A phenylalanine sits in a loop at one end of this site, the only aromatic side chain on a surface of leucines and valines bordered by acidic residues. The target is integration host factor subunit beta from Verrucomicrobiota, and the binder is a 65-residue minibinder. All structures and outcomes here are computed, and none has been tested by experiment.

Target sequence: MATITKRELAIKITETLAAKGQEFSQQDVLDLMQVLIDVISDALAQGDPVVMRNFGTFEVREMKAKIGRNPKKPGNDFLIPAWAAVRFKPGKELREKVATTLHVVRERK

Starting binder: SDDDDFEEFILFLAAILLEAFKRNPKLSKKRQKRLKRIAKKVLKQAKENGINSETIKELKKWAYS

Predicted starting complex, target first:
């Protein structure tokens, strides 16, 4: 399994755009990627979901408060407070695309 | 089509740039200059491809302010 970095993504995007006759440098692509990350992060910090058509939705979900129990210390329950979590909901097209790769994921185990 | 996909991509880039400017009015001069340079490239692509929208008009106002 290879981990794809932001830099490696920028190279691939730059090459794809160049093949389409578009004149964006690798640094331009890196700057745009950082802007995208910042905009998504800022929107989520305001509680606004970010929807990317044909890909998925980033959203913030409440994780409700609950009572925690330590089995080593019975009778000493403690409060786990509510917190905000970021969730990505893959869209239909992405889910279908990923479904065809199940065999690849299994072979990596 | 490929032309529709590219127009959608350009409008998406313009929207993220415009949103970044709206949410971060206190960007450093260095960062603003870099983002304006990128915005001008996006606007050039929009012009060359006949892409015109309210988002493009708004980005143009900021990029050349």
């Amino acid at each position: 399994m290879a981990t794809i970095t932001k830099r490696e993504l920028a190279i691939k995007i730059t090459e794809t755009l160049a093949a389409k006759g578009q004149e964006f440098s690798q640094q331009d692509v890196l700057d745009l990627m950082q802007v995208l990350i910042d905009v998504i992060s800022d929107a989520l910090a305001q509680g606004d979901p970010v929807v990317m058509r044909n890909f998925g939705t980033f959203e913030v979900r409440e994780m409700k408060a609950k009572i925690g129990r330590n089995p080593k210390k019975p009778g000493n329950d403690f409060l786990i407070p509510a917190w905000a979590a970021v969730r990505f909901k893959p869209g239909k097209e992405l889910r279908e695309k990923v479904a065809t790769t199940l065999h690849v994921v299994r072979e990596r185990k | 089509s490929d032309d529709d996909d590219f127009e959608e991509f350009i409008l998406f880039l313009a929207a993220i740039l415009l949103e970044a400017f709206k949410r971060n009015p206190k960007l450093s001069k260095k960062r603003q200059k870099r983002l304006k340079r990128i915005a001008k490239k996006v606007l050039k692509q929009a012009k060359e491809n006949g892409i015109n929208s309210e988002t493009i008009k708004e980005l143009k106002k900021w990029a050349y302010s």

Each design is compared with the reference, the best binder so far. At first this is the starting binder, which has no reliably predicted position on the target, so its contacts are unknown.

The first design changes I to M at position 16, in binder helix 1, and K to Q at position 41, in helix 2. The binder bearing this pair is predicted to underperform the reference. It finds no settled position either, so the cost of the more flexible methionine cannot be separated from that of the lost charge.

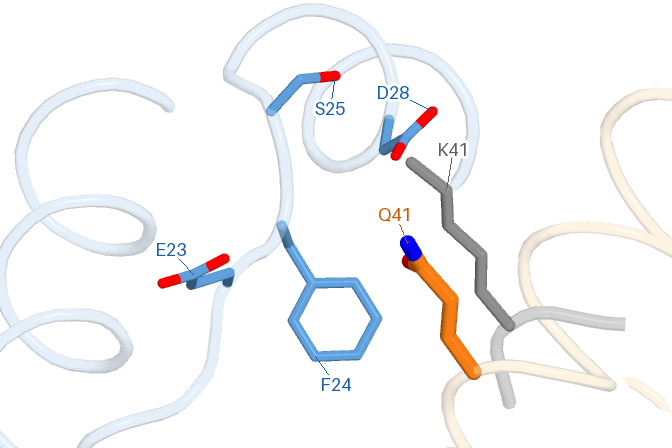
K to Q at binder position 41 near target E23, F24 and D28, with the old side chain gray, the new one orange and target residues blue. In every panel, a dashed line is a polar contact in that particular model; some don't hold up in repeat predictions, and the text doesn't count them.

Next come L to F at position 17, in helix 1, and K to G at position 44, in helix 2. Predicted binding is looser, and the placement remains uncertain. Glycine tends to destabilize helices and phenylalanine needs more room than leucine, so either could be responsible.

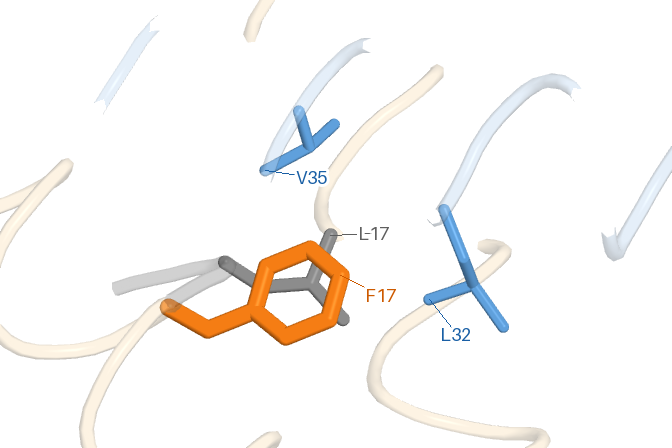
L to F at binder position 17, near target L32 and V35.

Another design combines I to E at position 16 with L to F at position 35, in helix 2. It stands below the reference in the predictions. Losing a hydrophobic side chain or adding a bulky one might hurt, but there are no dependable contacts to tell which.

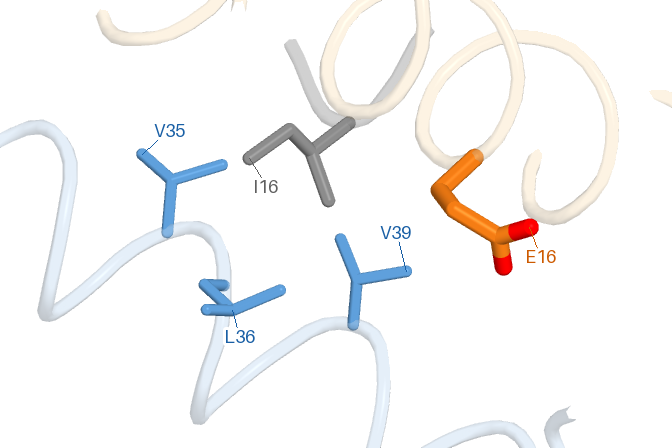
I to E at binder position 16, near target V35, L36 and V39.

I to M at position 16 returns, now with I to H at position 38, in helix 2. If these substitutions were made, binding would be expected to suffer. The binder still has no clear placement, and methionine, never tested alone, cannot be singled out.

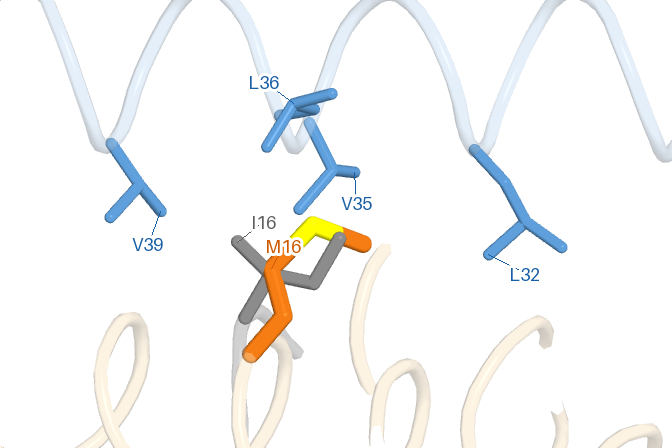
I to M at binder position 16, near target L32, V35, L36 and V39.

The following design takes E to L at position 19, in helix 1, and K to H at position 41. This variant is predicted to bind less avidly than the reference. Its contacts are also unresolved, though giving up a positive charge could plausibly be costly against an acidic site.

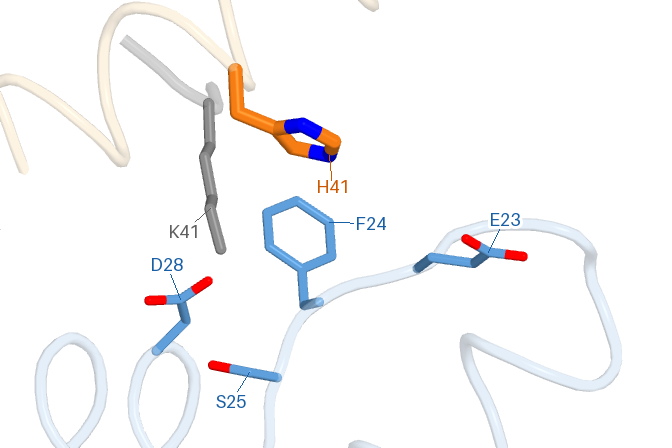
K to H at binder position 41, near target E23, F24 and D28.

D to E at position 2 lengthens a side chain at the start of helix 1. Modelled with the target, this variant seems no different as a binder, and it remains unplaced. The substitution keeps the charge, which may be why little changes. The starting binder is still the reference.

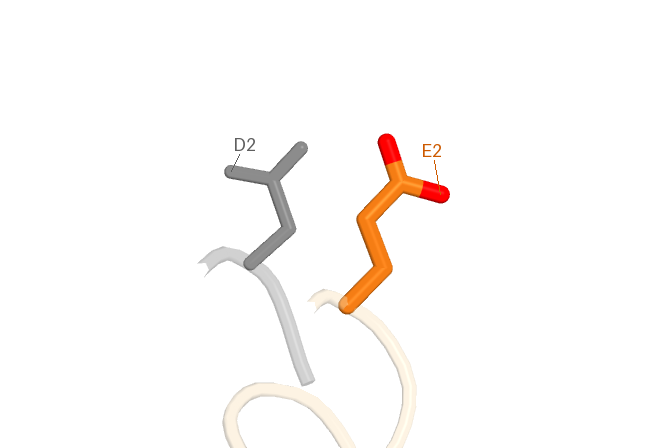
D to E at binder position 2, with no target residue near enough to show.

Now F to A at position 6, in helix 1, is paired with I to L at position 38. The binder bearing both is predicted to outperform the reference, and it takes over that role. A defined complex appears, in which binder L38 rests against target D28, D31 and L32, while binder A6 only grazes target Q22. Removing the ring may relieve crowding, or leucine may fit better than isoleucine, which branches close to the backbone. The design does not distinguish these possibilities.

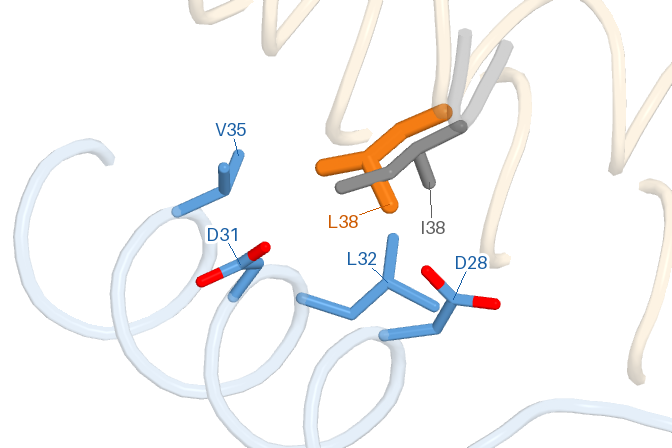
I to L at binder position 38, near target D28, D31, L32 and V35.

L to Y at position 17 replaces a binder leucine that lies against target L32 and V35. Binding is predicted to be far looser, and the complex loses its defined arrangement. This hydrophobic spot probably lacks room for an aromatic ring, which would also fit the earlier design containing phenylalanine here.

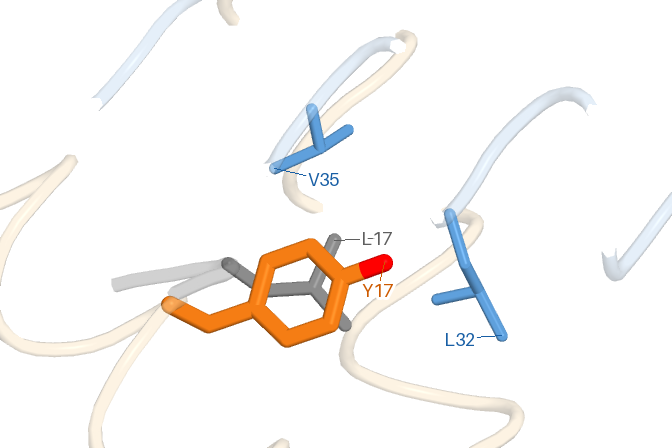
L to Y at binder position 17, near target L32 and V35.

L to D at position 35 alters a binder residue that only brushes target V35. The design ranks above the reference in the predictions and replaces it. The aspartate makes equally little contact. Elsewhere, binder R23 comes to rest against target D42, and binder R34 loses a salt bridge to target D31. The local contacts do not explain the gain, which may reflect a small shift of the helices.

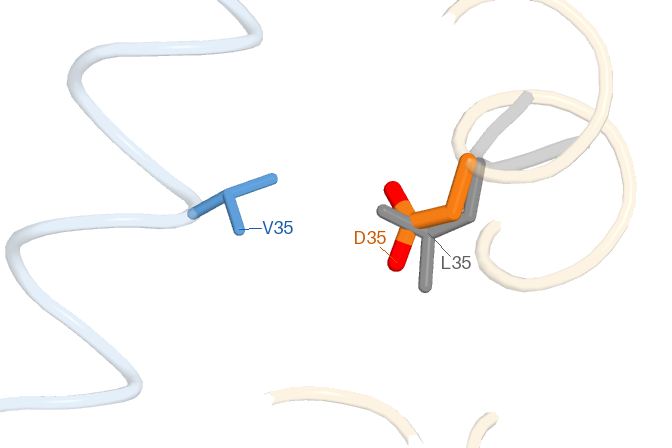
L to D at binder position 35, near target V35.

K to Y at position 41 removes a binder lysine that leans on target D28 and forms a salt bridge with it. If this substitution were made, predicted binding would be severely compromised. No reliable complex remains. Tyrosine cannot supply the positive charge, and neither could glutamine or histidine to any great extent in the earlier pairs, so the charge pairing is likely to matter.

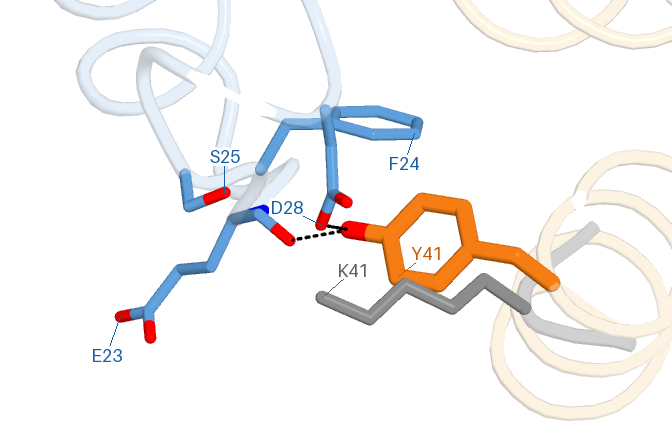
K to Y at binder position 41, near target E23, F24 and D28.

L to Q at position 27 falls in the loop between the binder's helices, where the leucine has no lasting contact with the target. This variant is predicted to bind more avidly, and it becomes the reference. The glutamine also stays clear of the target, but binder R23 now reaches target Q46, binder N24 meets target D42, and binder R31 forms a salt bridge with that same aspartate. Binder L17 loses touch with target L32, as does binder L38 with target D28. The effect seems indirect, perhaps a resettling of the loop toward the acidic end of the site.

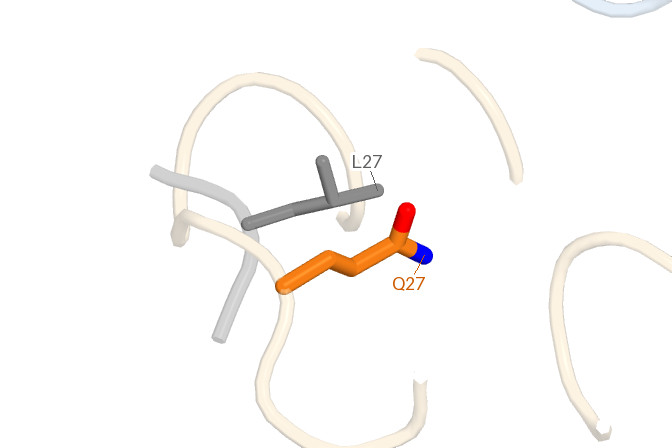
L to Q at binder position 27, with no target residue near enough to show.

The next design makes two substitutions in helix 1, F to S at position 9 and L to H at position 13. Binder F9 lies against target L17 and F24, and binder L13 against target F24 and L32. In the modelled complex, the variant appears to be a much weaker binder, with no dependable placement. Both new side chains are polar, and together they probably strip the hydrophobic cover from around target F24. Their separate shares are unknown.

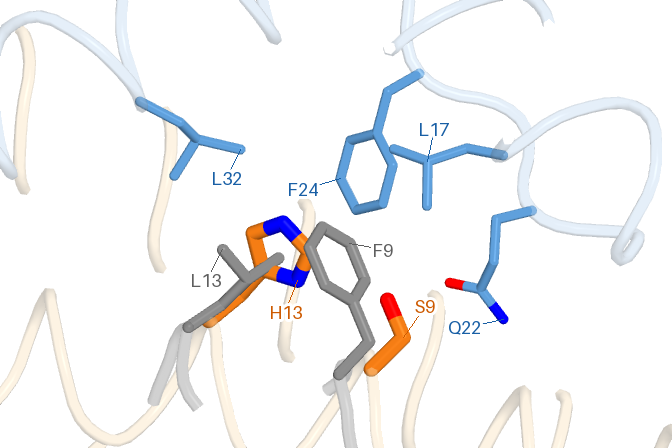
F to S at binder position 9 and L to H at position 13, near target L17, Q22, F24 and L32.

D to E at position 5 comes with R to L at position 34. Binder D5 has no persistent target contact, whereas binder R34 lies across target D31 and V35 and forms a salt bridge with target D38. The binder bearing this pair is predicted to underperform the reference. Binder E5 gains a salt bridge to target K20 and binder L17 regains target L32, but binder L34 keeps only the contact with target D31. Binder R23 and N24 also lose packing at the far end of the site. Losing the arginine's reach and charge is the likelier cause, though it is not isolated.

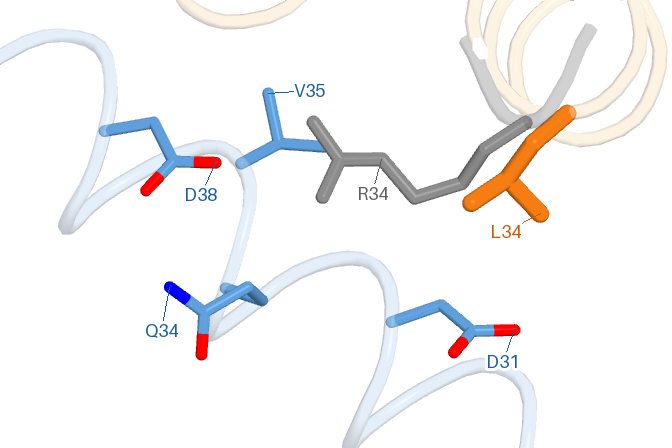
R to L at binder position 34, near target D31, Q34, V35 and D38.

Another pair is R to H at position 23 and L to V at position 38. Binder R23 lies along target D42, A43 and Q46, with a hydrogen bond to Q46 and a salt bridge to target D48. Binder L38 touches target D31 and L32. Predicted binding is looser. The valine keeps both contacts, but the histidine merely skims target D42, and binder N24 loses its hydrogen bond and packing there. A new contact between binder R34 and target Q34 evidently does not compensate. Histidine is probably too short and too weakly charged to replace arginine, although the valine may contribute.

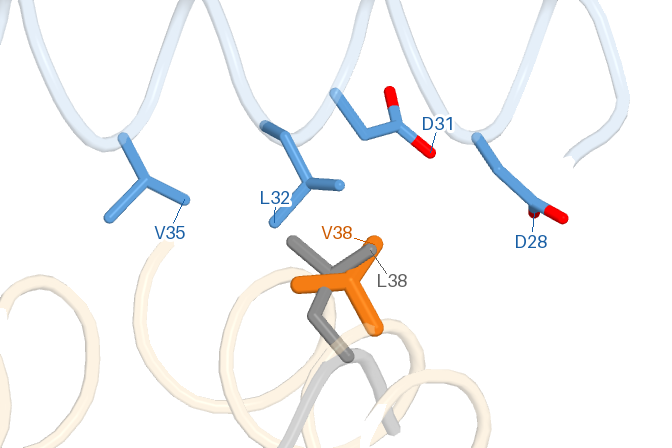
L to V at binder position 38, near target D28, D31, L32 and V35.

F to L at position 9 is then combined with I to L at position 16. The old phenylalanine contacts target L17 and F24, and the isoleucine contacts target V35 and L36. In the predictions, this design outranks the reference and succeeds it. Binder L9 keeps target L17 and exchanges F24 for Q22, while binder L16 extends its reach to target V39. Binder L38 regains target D28, binder R23 shifts its packing from target Q46 to D48, and binder N24 lets go of target D42. Both substitutions stay hydrophobic, so a better fit in shape is a reasonable inference, though neither can be credited alone.

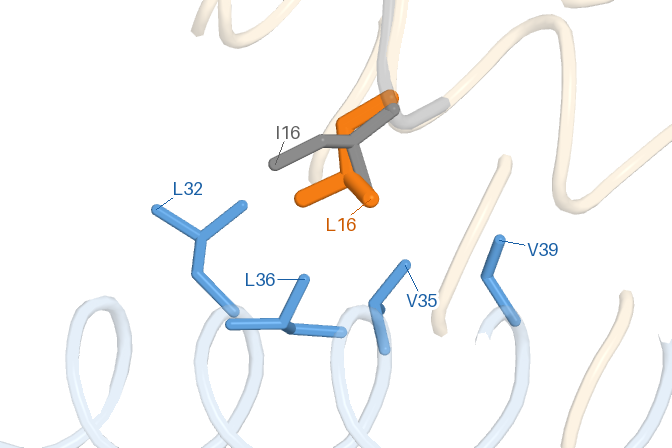
I to L at binder position 16, near target L32, V35, L36 and V39.

E to R at position 8 reverses the charge of a helix 1 residue with no sustained target contact. If it were made, binding would be expected to stay about the same. Binder D5 picks up a salt bridge to target K20, but the arginine finds no partner, suggesting that positive charge helps only where it can reach an acid. The reference is unchanged.

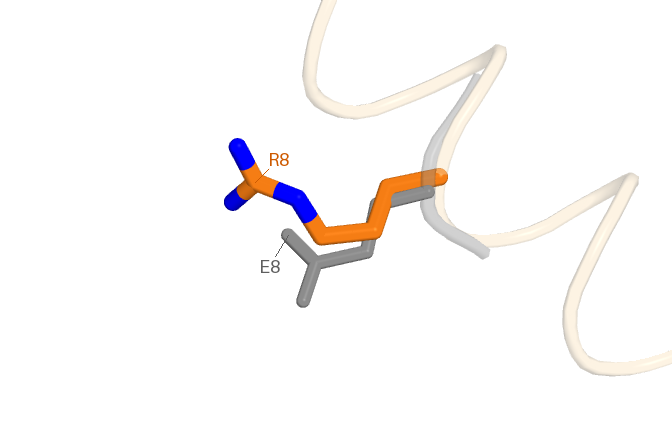
E to R at binder position 8, with no target residue near enough to show.

The best design overall carries F to A at position 6, F to L at 9, I to L at 16, L to Q at 27, L to D at 35 and I to L at 38. It is predicted to bind far better than the starting binder, with a confidently modelled interface.

Final binder: SDDDDAEELILFLAALLLEAFKRNPKQSKKRQKRDKRLAKKVLKQAKENGINSETIKELKKWAYS

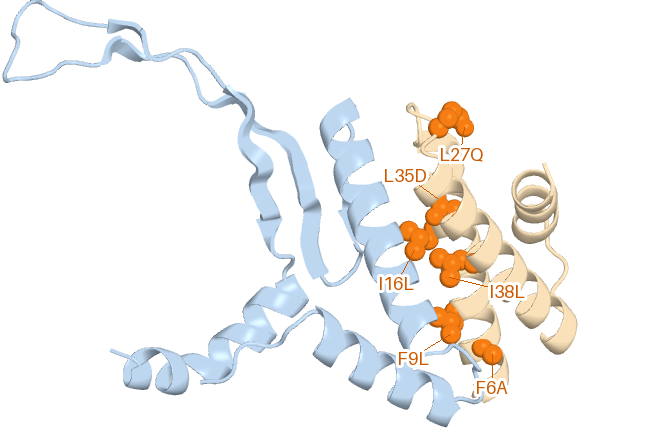
The final complex, with the target pale blue, the binder pale orange and side chains that differ from the start shown as orange spheres.

The predictions favor a leucine-rich face bordered by long, positively charged side chains. Binder L9, L13, L16, L17 and L38 cover the hydrophobic strip of target L17, F24, L32, V35, L36 and V39, with binder Q45 against target F24 and binder E19 against target V39. Along helix 2, binder K41 pairs with target D28, R37 with D28 and D31, R34 with D38, and R31 with D38 and D42. Binder R23 holds the far end through target Q46 and D48. Away from the main contacts, the predictions favor polar residues at binder positions 27 and 35. They argue against aromatic rings at 17 and 41, polar residues at 9 and 13 together, and, less certainly, shorter, uncharged replacements for the arginines at 23 and 34.